# Nanobody variants against an Hsp90 ATPase activator-like protein

The target is Activator of Hsp90 ATPase homologue 1/2-like C-terminal domain-containing protein.

Target sequence: MRSVRGATVGDGTADREIVITRVISAPQELVFKAFTEVRHLSRWWGPDGFTTTTRAFEFRVGGEWNFVMHGPDGTDYQEWISWTEIAPPERIALLHGESRGDPNAFESVLTFESDGAAATRIEMHTLFPTKELRDEAIEKYHAIEGGQQTLSNLAAYVAEIVRKEVEG

Starting nanobody, numbered sequentially along the chain: EVQLVESGGGLVQPGGSLTLSCAASGFTLSSYFNAWYRQAPGKKRELVAGINPNGGTKYMDSVKGRFTISRDNAKNSVYLQMNSLRAEDTAVYYCATFAGRAFIGSGVWGQGTLVTVSS

In silico complex, binder last:
Amino acid sequence: MRSVRGATVGDGTADREIVITRVISAPQELVFKAFTEVRHLSRWWGPDGFTTTTRAFEFRVGGEWNFVMHGPDGTDYQEWISWTEIAPPERIALLHGESRGDPNAFESVLTFESDGAAATRIEMHTLFPTKELRDEAIEKYHAIEGGQQTLSNLAAYVAEIVRKEVEG
Amino acid sequence: EVQLVESGGGLVQPGGSLTLSCAASGFTLSSYFNAWYRQAPGKKRELVAGINPNGGTKYMDSVKGRFTISRDNAKNSVYLQMNSLRAEDTAVYYCATFAGRAFIGSGVWGQGTLVTVSS
């Protein structure tokens, strides 16, 4: 059985998916830990030029992260994430939209695989409700570039933590 | 492939002028908020100027009246005209384009162009 966690996903869903992978120079547990607390997330989450303000955060299955993403043009974006699976240190699944019940919400599964003792391969596998929403995200909103920047910001953040621990 | 490429940086004397250019490929610039940021050594990157799809502009306080952002839709390019340059304007300048939605945010950034204001 081919396993794509969080959904019954077959070959027929490829046109609704975005997959972004990055190797991060940090241990798997540290990379995973960066998602588990708002004090971490507020430092790295999102593409360059965006910031967040958290309204509520509870990191557990069925818990939620309600936050506002502040765009560089001054526009505020309401954001809602529900944590649907948490398997430390290997996997997080989530549903992401504007609010609970958003019909346009998408699913993301993050996997964290050790790539040696000091590195982690993170994969962010996003599944949109429709091909049209996925295509719009890529073409109009540049979601591939945004996701790559988000993982780059994560990489920079955890590298800062590792450097501080090595130097004391 | 989406890309932004800055040009026009260089060495200029205080009081001088420079025009920075940013050419976009792979997407239409005028559909998005376009911005110039700068980062001086040891400082945080800061928004210098921005232009909305409808042509509305915004500027940081210290550059108002000296800098002008503009866009040429036919050339798919955004510009920063910098006049009355001061030493504190020395920085790497980045062109950036942002397409925000409530749950999908994105940014495309250039590699930067260095502006040095020195005698």
């Amino acid at each position: 059985m081919r396993s794509v966690r969080g959904a019954t996903v077959g070959d027929g869903t490829a046109d609704r998916e975005i997959v972004i992978t990055r190797v991060i120079s940090a241990p798997q547990e540290l990379v995973f830990k960066a998602f588990t607390e708002v004090r971490h997330l507020s430092r790295w989450w999102g593409p360059d030029g965006f910031t967040t303000t958290t309204r509520a955060f509870e990191f557990r299955v069925g818990g939620e992260w309600n936050f506002v993403m502040h765009g560089p043009d001054g526009t505020d974006y309401q954001e809602w994430i529900s944590w649907t699976e948490i398997a430390p240190p290997e996997r997080i699944a989530l549903l992401h939209g504007e609010s609970r019940g958003d019909p346009n919400a998408f699913e993301s599964v993050l996997t964290f695989e050790s790539d040696g003792a000091a590195a982690t391969r993170i994969e962010m596998h996003t599944l949109f409700p429709t091909k049209e929403l996925r295509d719009e995200a890529i073409e109009k909103y540049h979601a591939i570039e945004g996701g790559q920047q988000t993982l780059s910001n994560l990489a920079a953040y955890v590298a800062e933590i590792v450097r501080k621990e090595v130097e004391g | 492939e989406v890309q932004l490429v800055e040009s026009g940086g260089g060495l200029v004397q205080p009081g001088g002028s420079l025009t920075l250019s940013c050419a976009a490929s792979g997407f239409t610039l005028s559909s998005y908020f376009n911005a110039w940021y700068r980062q001086a050594p040891g400082k945080k990157r800061e928004l210098v100027a921005g232009i909305n799809p409808n042509g509305g502009t915004k500027y940081m306080d210290s550059v108002k009246g000296r800098f002008t952002i503009s866009r040429d839709n036919a050339k798919n390019s955004v510009y920063l005209q910098m006049n009355s340059l001061r030493a504190e304007d020395t920085a790497v300048y980045y062109c950036a384009t942002f397409a925000g939605r409530a749950f999908i945010g994105s940014g495309v950034w250039g590699q930067g162009t260095l502006v040095t204001v020195s005698s």

The structures and binding effects described here are a model's presumably reasonable estimates, and none has been measured.

## 1. R101→F + S106→H

In the nanobody's CDR3, R101 and S106 both rest against target Y141. How do aromatic rings fare in their place?

Prediction: The pair is predicted to weaken binding, so the starting design remains the current lead. The variant cannot be placed reliably on the target, leaving the cause open.

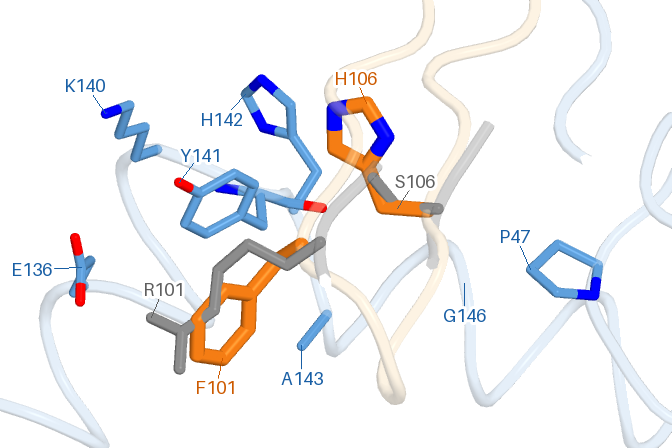
R101→F + S106→H near target E136, Y141 and H142, with old side chains gray, new ones orange and target residues blue. Dashes in these pictures mark polar contacts in a single prediction; the text counts only contacts that most of the models share.

## 2. F27→S + F98→Y

F27 in CDR1 touches target H142, and F98 in CDR3 lies against target G49, F50 and P72. What if the first shrinks and the second gains a hydroxyl?

Prediction: The calculation disfavors this variant, and its contacts are uncertain. A hydroxyl may be costly in that largely nonpolar patch, though either change could be responsible.

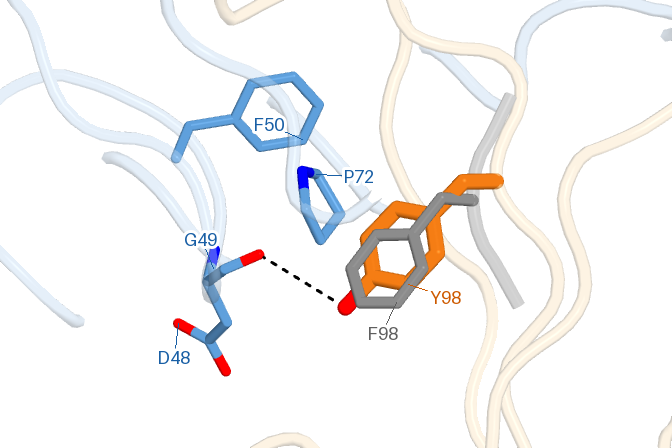
F98→Y beside target G49, F50 and P72.

## 3. A99→G + I104→V

In CDR3, A99 meets target Y141, while I104 reaches target F106, F128 and A143. What does trimming a carbon from each do?

Prediction: Predicted affinity falls. No dependable structure emerges, but reduced hydrophobic contact and a more flexible loop are both plausible causes.

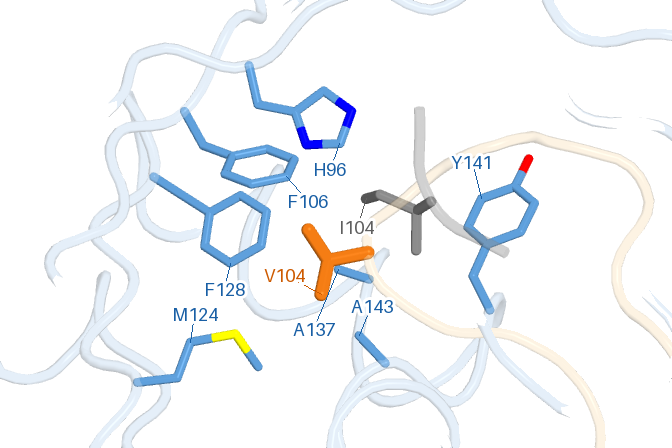
I104→V, overlaid on the current lead's pose, near target F106, F128 and A143.

## 4. Y32→K + G107→A

Y32 in CDR1 hydrogen-bonds to target H142 and the backbone of target E139 and K140. The backbone of CDR3's G107 bonds to target Q149. How do lysine and alanine compare?

Prediction: Together they are predicted to destabilize the complex, whose arrangement becomes uncertain. Lysine may be a poor substitute for the ring and hydroxyl, but its effect is not isolated.

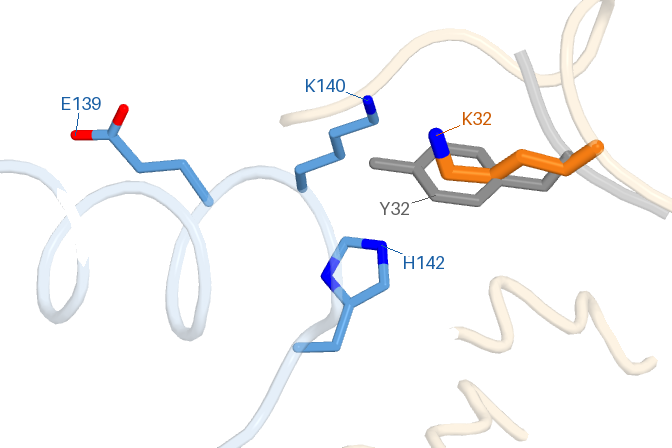
Y32→K beside target E139, K140 and H142.

## 5. N52→Q + G107→S

N52 in CDR2 only grazes target D73, and binder G107 holds target Q149 through its backbone. What follows from a longer amide and a small hydroxyl side chain?

Prediction: Predicted affinity rises sharply, and this variant becomes the current lead. Q52 settles against target D73, while S107 hydrogen-bonds to target Q149 and the backbone of target D48. Binder F103 gains target H96, binder I104 trades target A143 for Y141, and binder V108 leaves target H142. Serine plausibly anchors CDR3, though glutamine may share the credit.

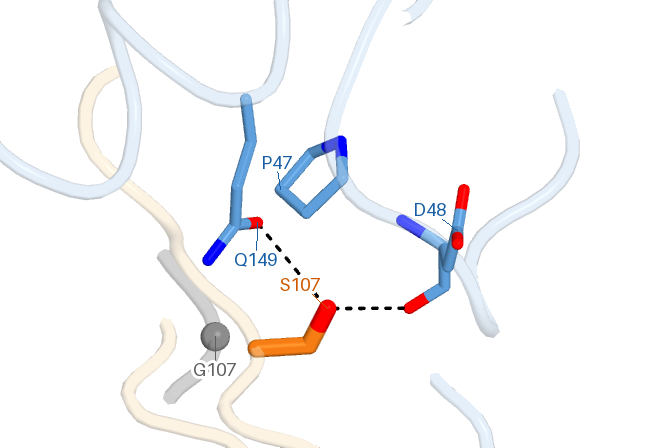
G107→S beside target P47, D48 and Q149.

## 6. F33→E + F98→M

F33 in CDR1 covers target P72 and D73, and binder F98 meets target G49, F50 and P72. What happens when both rings are replaced?

Prediction: The variant is strongly disfavored by the calculation and has no trustworthy placement. Glutamate may repel target D73, and methionine offers no flat face for the proline.

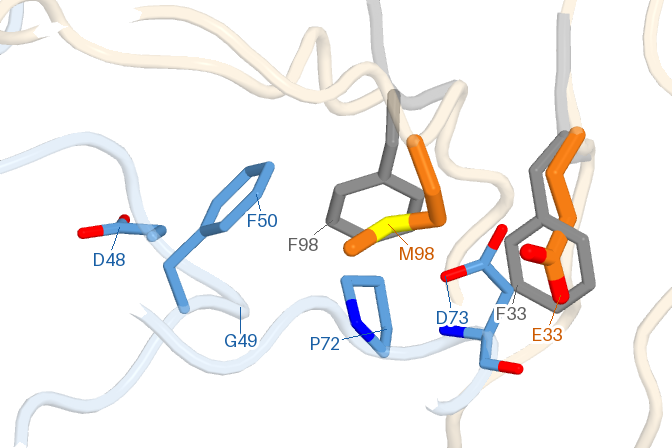
F33→E + F98→M, overlaid on the current lead's pose, near target F50, P72 and D73.

## 7. G105→M + S107→L

G105 in CDR3 makes only glancing contact with target P47, Y141 and G146, while binder S107 bonds to target D48 and Q149. How do larger hydrophobic residues fare?

Prediction: They are predicted to weaken binding. M105 reaches target F50, M69 and Y77, but L107 loses serine's hydrogen bonds, and binder G100 loses its bond to target Y77. These losses may outweigh the added packing.

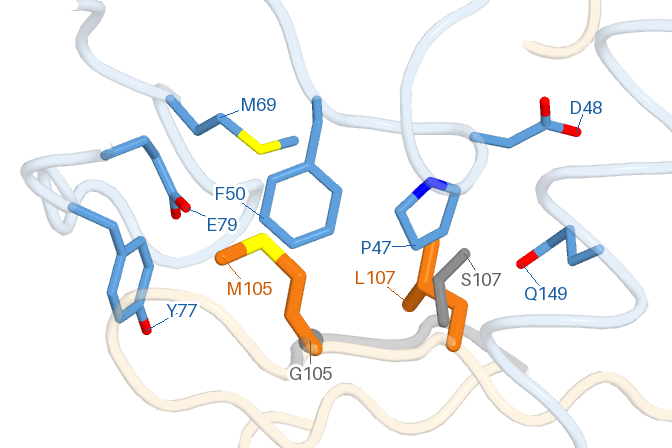
G105→M + S107→L among target D48, F50, M69, Y77 and Q149.

## 8. Y32→R

In the current lead, Y32 leans on target H142 and hydrogen-bonds to it and to the backbone of target K140. What does arginine do here?

Prediction: Predicted affinity falls steeply. The new contacts are unresolved, but the site likely prefers a neutral ring to a positive charge beside target K140, consistent with variant 4.

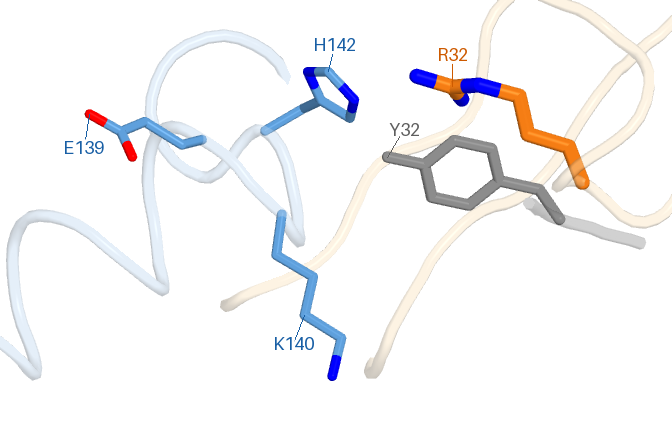
Y32→R beside target E139, K140 and H142.

## 9. F27→Y + S107→G

Binder F27 touches target H142, and binder S107 links target D48 and Q149. What if position 27 gains a hydroxyl while 107 returns to glycine?

Prediction: The calculation disfavors the combination. Y27 still touches target H142, but G107 keeps only a backbone bond to target Q149. Losing the target D48 bond may be the cost, despite new bonds from binder S106 to the target backbone.

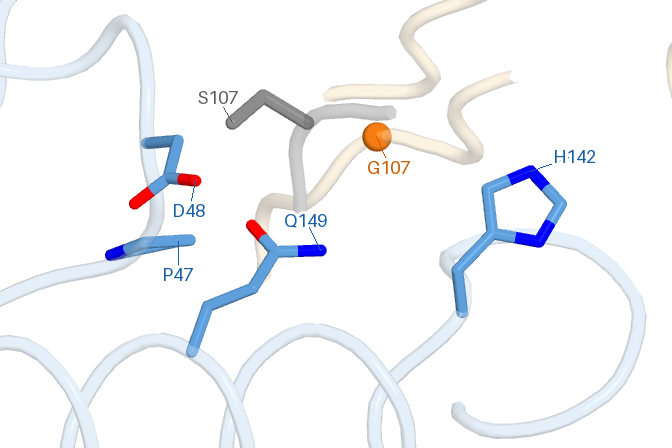
S107→G near target P47, D48 and Q149.

## 10. F33→Y + F98→Y

Binder F33 and F98 share target P72, with the former also on target D73 and the latter on target G49 and F50. What does a hydroxyl on each ring do?

Prediction: The pair is predicted to destabilize the complex greatly, and no reliable arrangement is found. Crowded or buried hydroxyls could explain both this result and variant 2.

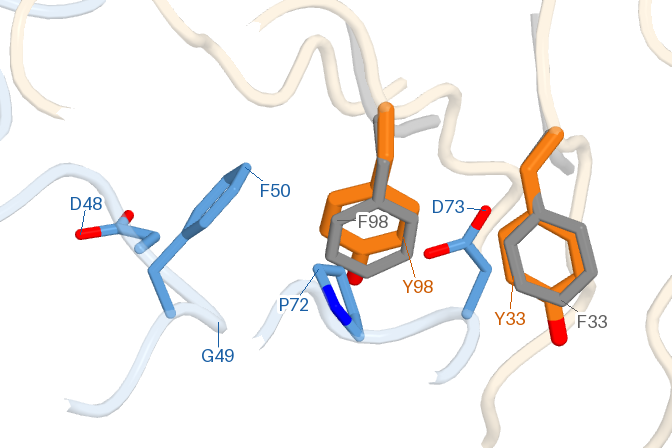
F33→Y + F98→Y around target G49, F50, P72 and D73.

## 11. S107→T

Binder S107 bonds to target Q149 and the backbone of target D48. How does an extra methyl group affect it?

Prediction: Predicted affinity falls. T107 still bonds to both partners, reaching target Q149 through its own backbone. Binder V2 loses target E145, and binder F27 and Y32 no longer rest on target H142, suggesting that the branched side chain shifts the nanobody.

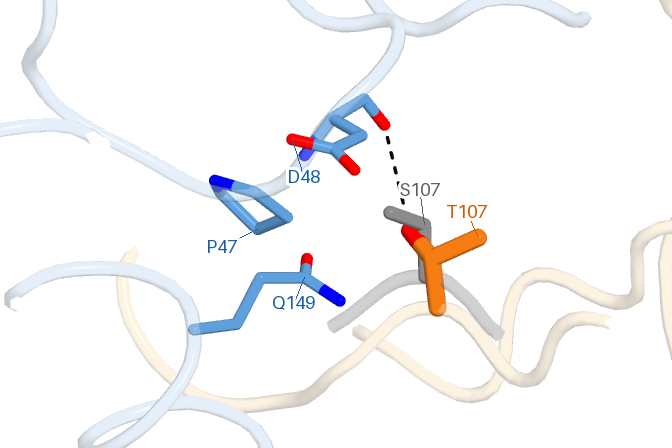
S107→T beside target P47, D48 and Q149.

## 12. A102→Y

A102 in CDR3 sits against target Y77. What comes of a much larger side chain?

Prediction: Predicted affinity is essentially unchanged, and the current lead stays. Y102 reaches target E98, while binder G100 and F103 lose backbone bonds to target Y77 and E79, respectively. Gain and loss may cancel.

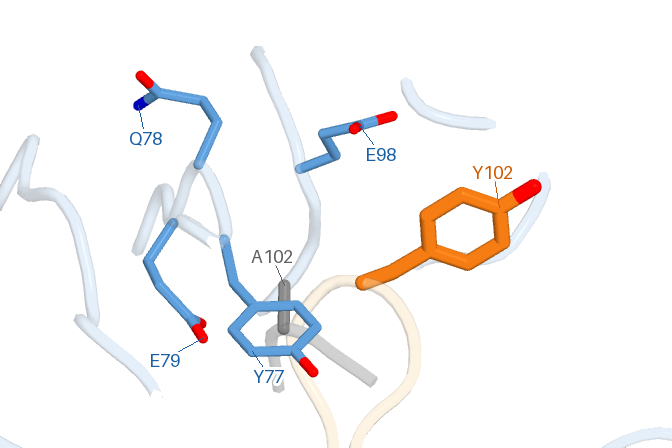
A102→Y near target Y77, E79 and E98.

## 13. R101→I + F103→R

Binder R101 touches target Y141 and forms salt bridges with target E98 and E136. F103, also in CDR3, lies along target H96, G97, E98 and F106. What if the charge moves from 101 to 103?

Prediction: The calculation finds little difference, and neither change is kept. I101 makes scant contact, while R103 retains the ring's packing partners and forms a salt bridge with target D102, perhaps compensating.

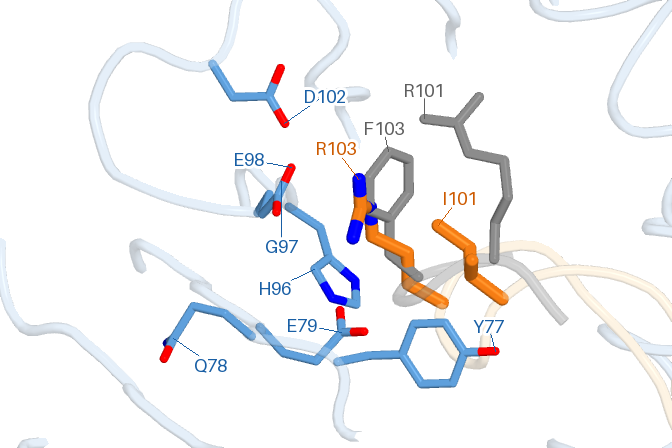
R101→I + F103→R near target Y77, H96, E98 and D102.

## 14. A99→I + S107→K

Binder A99 touches target Y141, and binder S107 bonds to target D48 and Q149. How do these small positions respond to bulk?

Prediction: The changes are predicted to weaken binding severely. The variant's placement is unreliable, so crowding at either position is only a possible explanation.

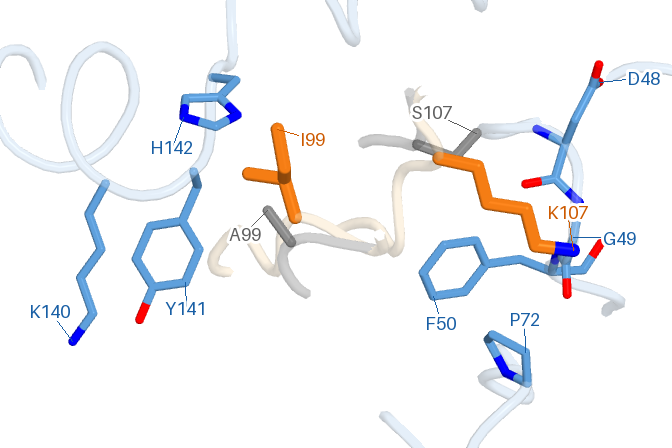
A99→I + S107→K, overlaid on the current lead's pose, near target D48 and Y141.

## 15. F98→A + A99→L

Binder F98 covers target G49, F50 and P72, and its neighbor A99 meets target Y141. What if the bulk shifts along by one residue?

Prediction: The calculation strongly disfavors the shift and yields no dependable contacts. Alanine probably leaves the ring's patch empty, and leucine may not fit beside target Y141.

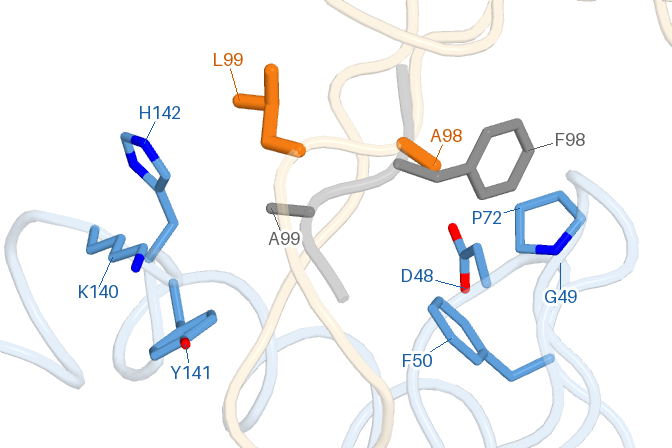
F98→A + A99→L near target F50, P72 and Y141.

## 16. F27→S + A102→R

Binder F27 rests on target H142, and binder A102 on target Y77. How do a small polar residue and a long cationic one fare?

Prediction: They are predicted to strengthen binding, and both enter the current lead. S27 hydrogen-bonds to target H142, and binder V108 gains target E145. R102 only brushes the target, although nearby target E79 and E98 may attract its charge. Neither change is isolated, but the result points toward F98→Y as the liability in variant 2.

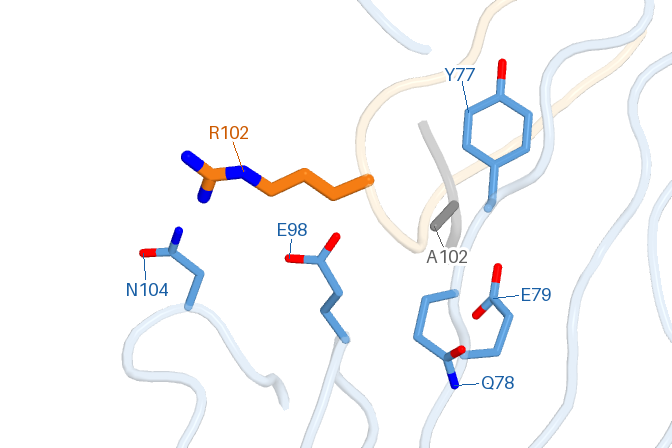
A102→R near target Y77, E79, E98 and N104.

## 17. G105→L

Binder G105 now lies at the edge of contact with target P47, F50 and M69. What does leucine do there?

Prediction: It is predicted to stabilize the complex greatly, making this variant the current lead. L105 nestles among target P47, F50, M69 and Y77, and binder R102 gains a salt bridge to target E98. Leucine apparently fills a vacant hydrophobic pocket. Methionine reaches the same pocket in variant 7, where losing binder S107 may mask a benefit.

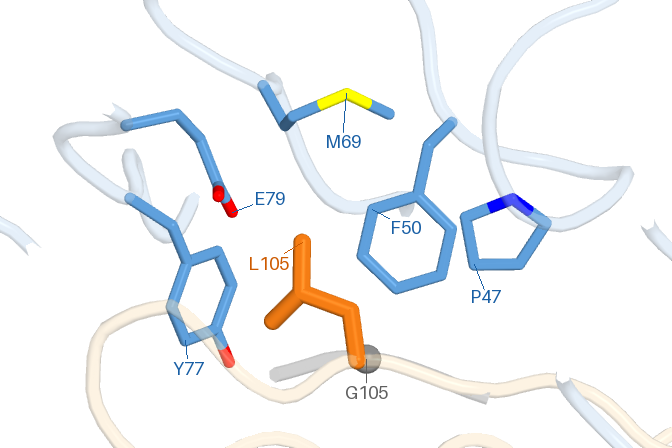
G105→L among target P47, F50, M69 and Y77.

## 18. L105→Y

Binder L105 contacts target P47, F50, M69 and Y77. How does tyrosine compare?

Prediction: Predicted affinity drops sharply, so leucine stays. Y105 keeps target P47, F50 and M69 but exchanges target Y77 for E79, and binder F98 loses target G49. The ring may be too long, rigid or polar for the pocket.

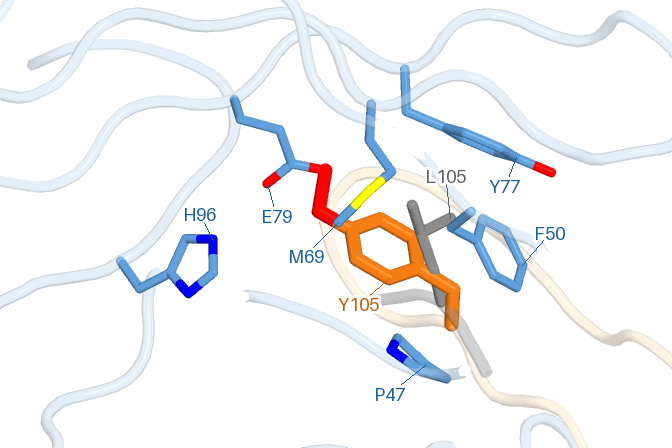
L105→Y among target P47, F50, M69, Y77 and E79.

## What the predictions favor

The best design overall is variant 17, which carries F27→S + N52→Q + A102→R + G105→L + G107→S and is predicted to bind far more strongly than the start.

Final sequence: EVQLVESGGGLVQPGGSLTLSCAASGSTLSSYFNAWYRQAPGKKRELVAGIQPNGGTKYMDSVKGRFTISRDNAKNSVYLQMNSLRAEDTAVYYCATFAGRRFILSSVWGQGTLVTVSS

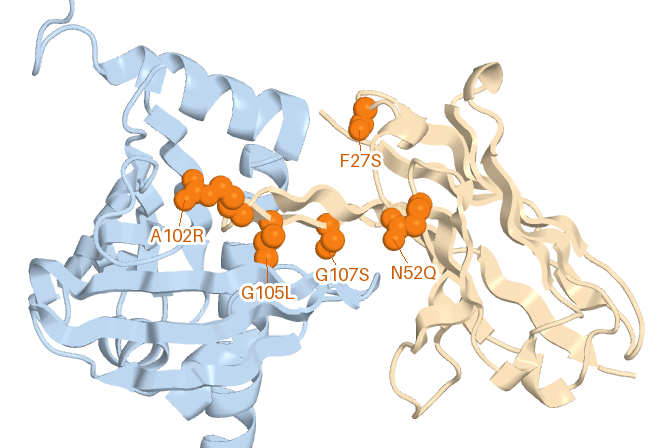
The final complex, with the target pale blue, the binder pale orange and side chains that differ from the start as orange spheres.

CDR3 carries most of the modelled interface. The predictions favor leucine at 105 for the pocket formed by target P47, F50, M69 and Y77, and serine at 107 to link target D48 and Q149. They also favor keeping binder Y32 against target K140 and H142. Judging from paired changes, phenylalanines suit 33 and 98 around target P72, and alanine suits 99 beside target Y141.

Binder positions 101 to 103 appear more tolerant, with arginines able to pair with target E98, D102 or E136. Binder S27 and Q52 supply hydrogen bonds to target H142 and D73, respectively, though neither is tested alone.

The calculations argue against tyrosine at 105, a positive charge at 32, and even the extra methyl of threonine at 107. Less directly, they discourage hydroxylating or removing the rings at 33 and 98, and adding bulk at 99.